Side-chain replacements in a minibinder against a MutT/nudix-family hydrolase

The target, a MutT/nudix-family hydrolase from Actinomycetes: MTYIERRAARVLLIDGEDRTLLLHGGDPARAGQHWWFTPGGGLDEGETPAQGAARELFEETGLRVDPSSLGEPVHHEVIEFSYDTRLYRQSQHFFVLRVPEWEVSTAGFDAEEQRTITGHRWWSAAEIDASTEQIFPADLAGLLRKVA

The starting binder, 72 residues long: NGGDDDDAEIEAERRRITEEFIAELDRLLEEAKRRLREAGGDEEEEARIRAEFKAEARRIWKEYLRLMEELQ

This is the structural model for those sequences.
């Protein structure tokens, strides 16, 4: 088996009620399979993890951050997964960003734009524990409680 | 000892670059929101607005990274 090596950065974006924003998505090769995941994605050439996390936050949420304000990662993992019939081995770093004012995490687009990004929801650690849906990273509820 | 003055100048320039970067992203975002409201649900126009937004956001981001690399 040949894995595509990938580096990524993700953000635990936490609101004033200690909930984290998750995005909803699926695999085009597996119709009907969906999961929730933290904002973030693959790093572009020349990016630090903090820079990639900031870019992905803006692209996915409209949130504007100075990459240097993200500090040090709070979690790192290497995962292996299949997507679009390809195998990935991904090293990913997680940052925490607290947004005491909600508008920043849902700002960016009017109602029509929010419709095209309809796969997002704020989750508490308790809701994550109770859910039967597929949620990444593994043990996200534990990670949220650790950084609370 | 000229290195210490350079460090202060580098940090000041970093802040200036970052402030302008954030301001550019803010202007881009507000303009995109305005244009989407004005499009009034016209799907073809909205798709064009979003594509232009993503392209410009990537251009601003690449310039920011280039400037930050030059500070190193």
């Amino acid at each position: 088996m040949t894995y595509i090596e990938r580096r990524a950065a993700r953000v635990l974006l936490i609101d004033g009620e200690d909930r984290t924003l998750l995005l909803h998505g699926g695999d085009p090769a597996r119709a009907g399979q969906h999961w929730w995941f933290t904002p973030g994605g693959g790093l572009d050439e020349g990016e630090t993890p903090a820079q990639g996390a900031a870019r992905e936050l803006f692209e996915e949420t409209g949130l504007r951050v100075d990459p240097s304000s993200l500090g040090e990662p709070v979690h790192h993992e290497v995962i292996e997964f299949s997507y679009d019939t390809r195998l990935y081995r991904q090293s990913q770093h997680f940052f925490v960003l607290r947004v005491p004012e909600w508008e920043v995490s849902t700002a960016g687009f009017d109602a029509e734009e929010q419709r095209t990004i309809t796969g997002h929801r704020w989750w508490s650690a308790a809701e994550i524990d109770a859910s039967t849906e597929q949620i990444f990273p593994a043990d996200l509820a534990g990670l949220l409680r650790k950084v609370a | 000892n000229g290195g210490d003055d350079d460090d202060a100048e580098i940090e000041a320039e970093r802040r200036r670059i970052t402030e302008e970067f954030i301001a550019e992203l803010d202007r881009l975002l507000e303009e995109a929101k305005r244009r989407l409201r004005e499009a009034g649900g016209d799907e073809e126009e909205e798709a064009r607005i979003r594509a232009e937004f993503k392209a410009e956001a990537r251009r601003i981001w690449k310039e920011y990274l280039r400037l930050m690399e030059e500070l190193q």

The site comprised a target helix bearing Gln51, Ala54, Arg55, Phe58 and Glu59, the stretch from Gly62 to Pro67, and nearby loops. The binder's first helix lay along target Arg64, Val65 and Asp66, while its second faced the target helix, and both touched Phe58. Nothing here was measured; all structures and outcomes are computed predictions. Each candidate was made from, and compared with, the best design up to that point, called the reference.

Variant L29K gave a large loss in predicted affinity. Binder Leu29, in the first helix, had only grazed target Gly62 and Arg64, yet with lysine the complex could not be modelled reliably. A positive charge may have been unwelcome so near Arg64.

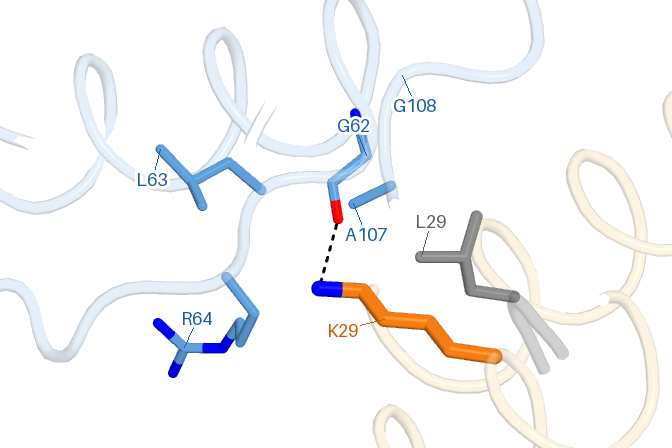
L29K beside target Gly62, Leu63 and Arg64, with the old side chain gray, the new one orange and target residues blue. The close-ups each come from a single predicted structure, whose polar contacts are dashed; a bond that most other predictions lack is treated as absent in the text.

In silico, Y64F lowered affinity sharply. Binder Tyr64, in the second helix, had rested against target Pro67, and the candidate had no dependable pose. Phenylalanine lacks only the hydroxyl, which suggested that a polar group mattered here, although the starting contacts did not show why.

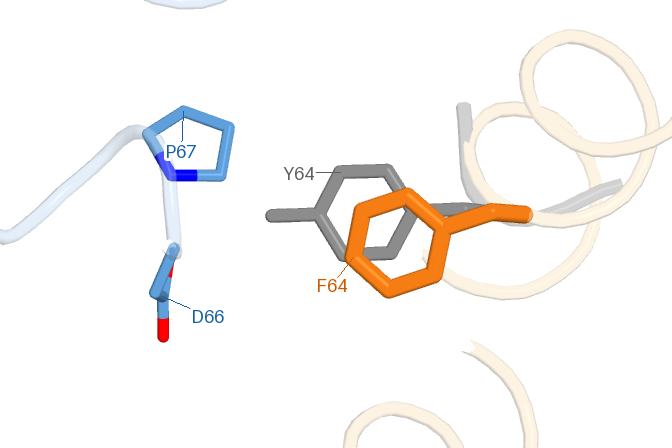
Y64F with target Asp66 and Pro67.

With R50A made, recognition of the target was predicted to deteriorate badly. Binder Arg50, in the second helix, had no persistent partner on the target, so the contacts did not explain why trimming it left the binder without a credible placement.

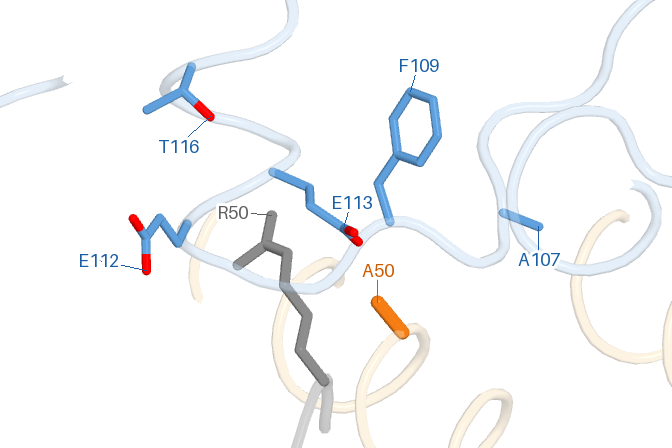
R50A with target Ala107, Phe109, Glu112 and Glu113.

The binder with L29R was a far weaker predicted hit than the reference. Leucine's light touch on target Gly62 and Arg64 again gave way to an uncertain complex. Arginine and lysine differ in shape but share a charge, strengthening the inference that this position disfavored cations.

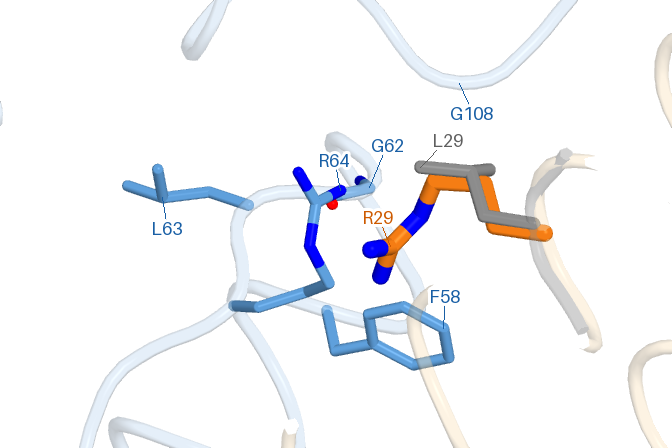
L29R laid onto the reference pose, with target Phe58, Gly62 and Arg64.

Variant L29Q brought a loss in predicted affinity. The glutamine lay against target Gly62 and hydrogen-bonded to Arg64, but binder Arg14 lost its hydrogen bond to target Ser68. The neutral amide did less harm than either cation, though its new contacts apparently could not make up for removing a hydrophobic side chain.

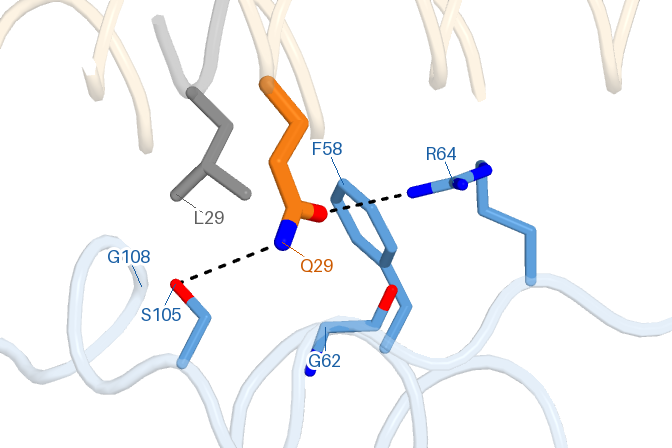
L29Q with target Phe58, Gly62 and Arg64.

In silico, T18K reduced affinity for the target. Binder Thr18, in the first helix, had touched target Asp66; lysine kept that contact and added a salt bridge, and binder Tyr64 gained a hydrogen bond to the same aspartate. However, binder Arg14 lost its links to target Asp66 and Ser68, so the new ion pair may simply have displaced an old one.

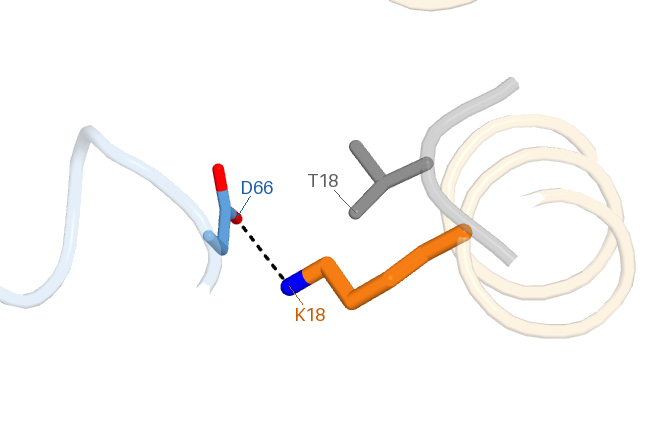
T18K with target Asp66.

Once L36R was introduced, modelled recognition deteriorated severely. Binder Leu36, in the first helix, had made no lasting target contact, and the candidate could not be placed with confidence. The contacts left this loss unexplained.

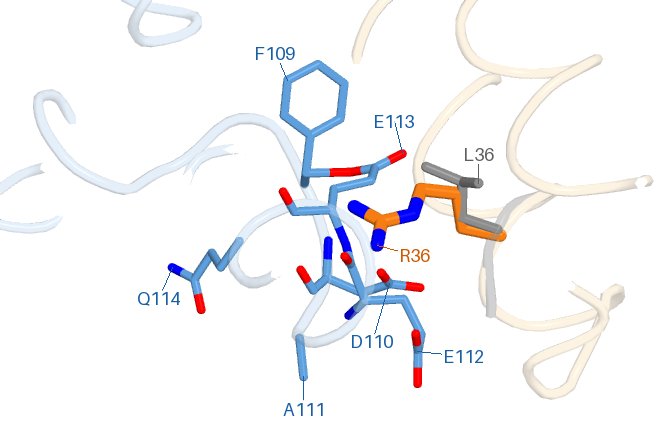
L36R laid onto the reference pose, with target residues Phe109 through Gln114.

The candidate carrying I22V was predicted to bind much more weakly than the reference. Binder Ile22, in the first helix, had nestled against target Arg64 and Val65, whereas valine yielded no convincing complex. Both side chains are beta-branched and hydrophobic, so isoleucine's extra carbon probably supplied necessary reach.

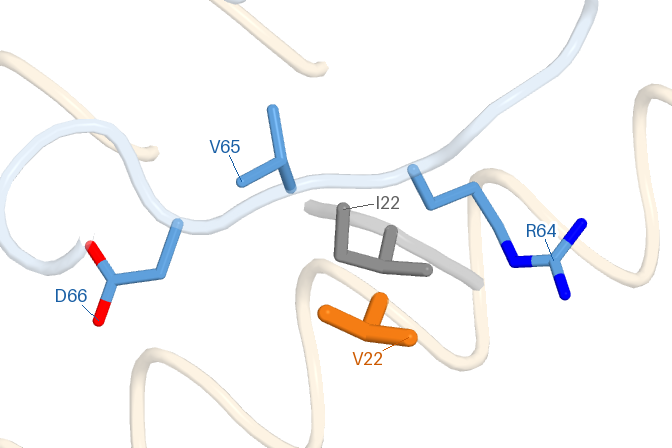
I22V with target Arg64, Val65 and Asp66.

Variant L25F produced a steep drop in predicted affinity. Binder Leu25, in the first helix, had fitted against target Phe58 and Arg64. No reliable pose emerged with phenylalanine, perhaps because a broad, rigid ring could not occupy the same space.

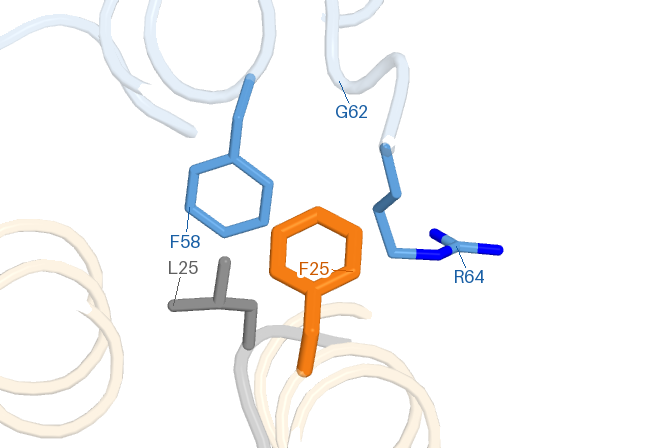
L25F with target Phe58, Gly62 and Arg64.

In silico, W61F raised affinity, and this candidate became the reference. Binder Trp61, in the second helix, had hydrogen-bonded to target Glu47 and touched Gln51, Arg55 and Pro67. Phenylalanine settled against Ala54, Arg55 and Phe58. Elsewhere, binder Leu28 met target Phe58, and binder Arg50 and Tyr64 gained hydrogen bonds to the target's Ala107 backbone and Asp66, respectively. The smaller ring may have let the helices seat better, outweighing the loss of the indole's hydrogen bond and of binder Arg14's links to target Asp66 and Ser68.

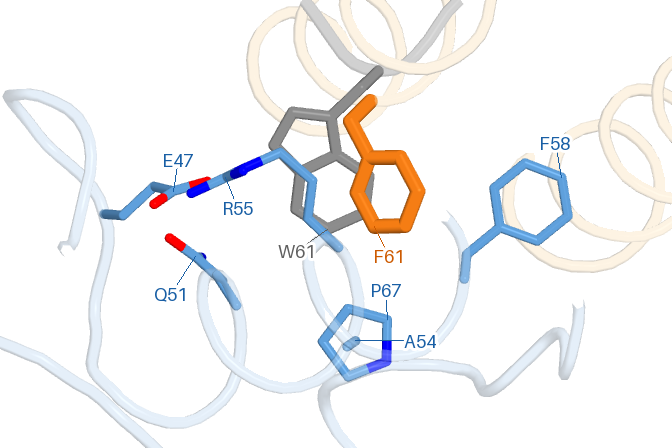
W61F with target Glu47, Ala54, Arg55 and Phe58.

With E46N/A57I/F61D made, recognition was predicted to worsen greatly. All three positions lay in the binder's second helix, where Glu46 had no stable target contact, Ala57 touched target Phe58, and Phe61 covered Ala54, Arg55 and Phe58. No trustworthy pose remained. Burying aspartate against a largely nonpolar patch was a plausible cause, but the replacements were not separated.

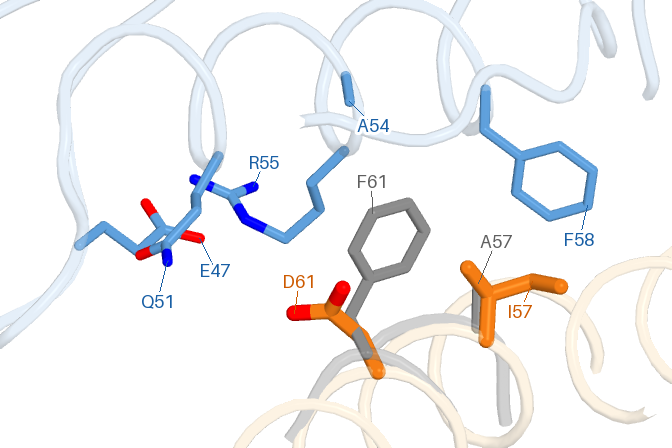
F61D and A57I laid onto the reference pose, with target Ala54, Arg55 and Phe58.

The binder with Y64H was a stronger predicted hit than the reference, and the replacement was carried forward alongside W61F. Histidine kept the hydrogen bond to target Asp66 while giving up tyrosine's contact with Pro67, and binder Lys54 gained a salt bridge to target Glu59. Taken with Y64F, this suggested that hydrogen bonding mattered more here than a large ring surface.

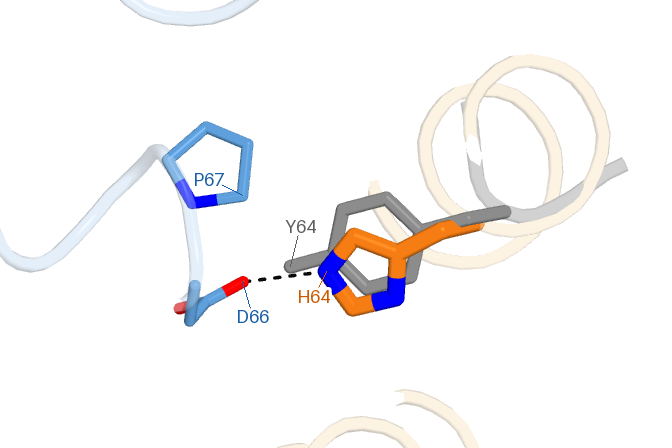
Y64H with target Asp66 and Pro67.

Variant L25F/F61I/H64F suffered a large loss in predicted affinity. In the reference, binder Leu25 had met target Phe58 and Arg64, Phe61 had covered the target helix and Pro67, and His64 had bonded to target Asp66. The candidate had no well-defined pose. Phenylalanine at binder position 25 or 64 had already been damaging alone, so the isoleucine's share could not be judged.

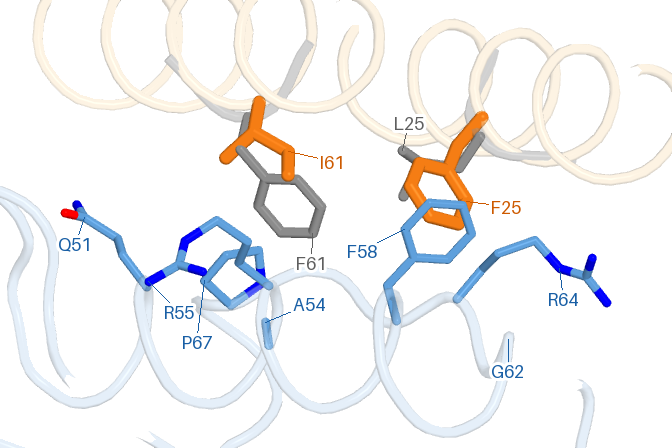
F61I and L25F laid onto the reference pose, with target Ala54, Phe58, Arg64 and Pro67.

In silico, F61L cut affinity heavily. Binder Phe61 had touched target Ala54, Arg55, Phe58 and Pro67, but leucine retained only Pro67. The pose shifted, and binder Phe21 lost its own contact with that proline. Hydrophobicity alone seemed insufficient; a flat aromatic face probably fitted this patch better.

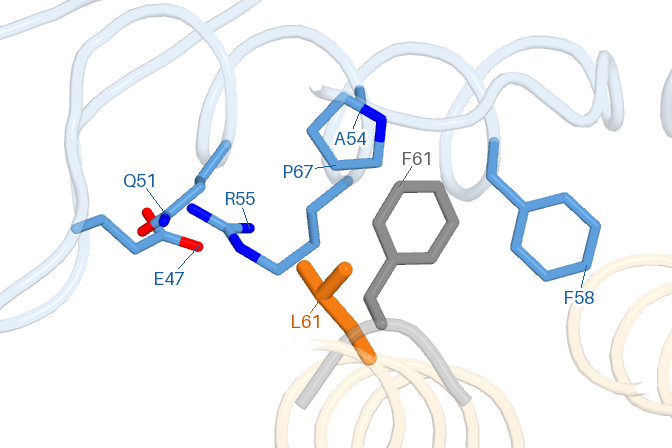
F61L with target Ala54, Arg55, Phe58 and Pro67.

With L29M/A32L/A57N made, recognition was predicted to improve, and all three replacements entered the reference. In the binder's first helix, Met29 kept leucine's contact with target Phe58, present in the preceding reference, but not that with Gly62. Leu32 leaned on target Ala107, which alanine had scarcely reached. In the second helix, Asn57 stayed against target Phe58 and added a hydrogen bond to Glu59.

Binder Lys33, Arg50 and Phe53 also gained contacts with target Ala107, Asp110 and Glu59, respectively. In exchange, binder Leu28 left target Phe58, Leu36 left Ala107, and Arg50 lost a hydrogen bond to the Thr106 backbone. Fuller packing against the loop and the added polar bond may both have helped, but no single replacement could be credited.

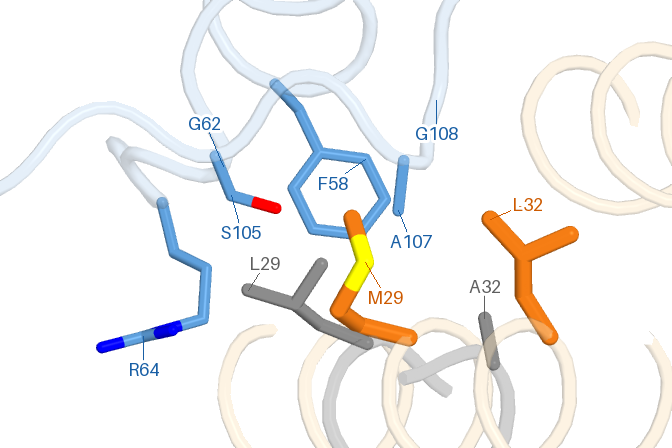
L29M and A32L with target Phe58, Gly62 and Ala107.

The binder with K54N was a much weaker predicted hit than the reference. Binder Lys54, in the second helix, had formed salt bridges with target Glu59, Asp110 and Glu113, and with asparagine the binder's placement became uncertain. A short, neutral amide presumably offered neither the reach nor the charge for that acidic cluster.

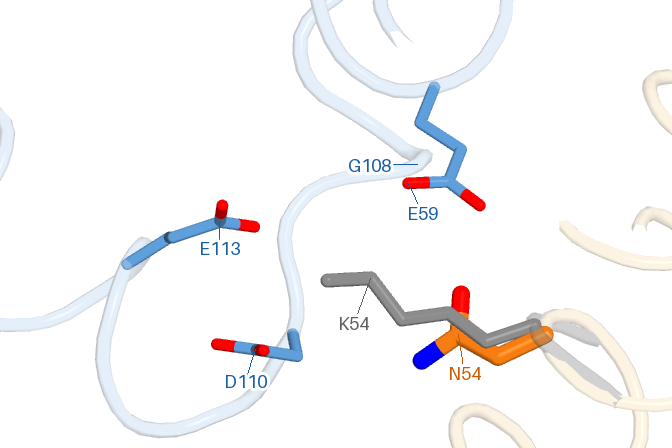
K54N laid onto the reference pose, with target Glu59, Asp110 and Glu113.

The best design overall carried L29M/A32L/A57N/W61F/Y64H, had a confidently modelled interface, and was predicted to be far better than the start. Its sequence: NGGDDDDAEIEAERRRITEEFIAELDRLMEELKRRLREAGGDEEEEARIRAEFKAENRRIFKEHLRLMEELQ

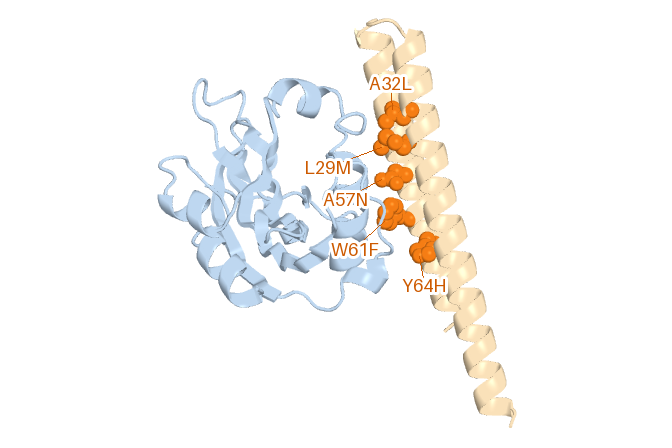
The whole final complex, with the target pale blue, the binder pale orange and side chains that differ from the start as orange spheres.

The predictions favored a hydrophobic center around target Phe58, supplied by binder Leu25, Met29 and Phe53, with Ile22 beside target Arg64 and Val65. Binder position 61 did best with phenylalanine against target Ala54, Arg55 and Pro67. Around this center, they favored a hydrogen-bonding ring at binder position 64, histidine over tyrosine, facing target Asp66, and a long cation at 54 for the acidic cluster. Binder Arg50, which came to bond with the backbone of target Ala107 and Phe109, was also worth keeping. Met29, Leu32 and Asn57 were supported only as a set, while the salt bridges from binder Asp26 to target Arg64 and from binder Arg58 to target Asp44 and Glu59 persisted but were never tested.

On the binder, the predictions argued against cations or glutamine at 29, lysine at 18, arginine at 36, a shorter side chain at 22, phenylalanine at 25 or 64, and leucine at 61. They favored a close fit across the whole interface, and an added hydrogen bond or salt bridge did not by itself ensure a gain.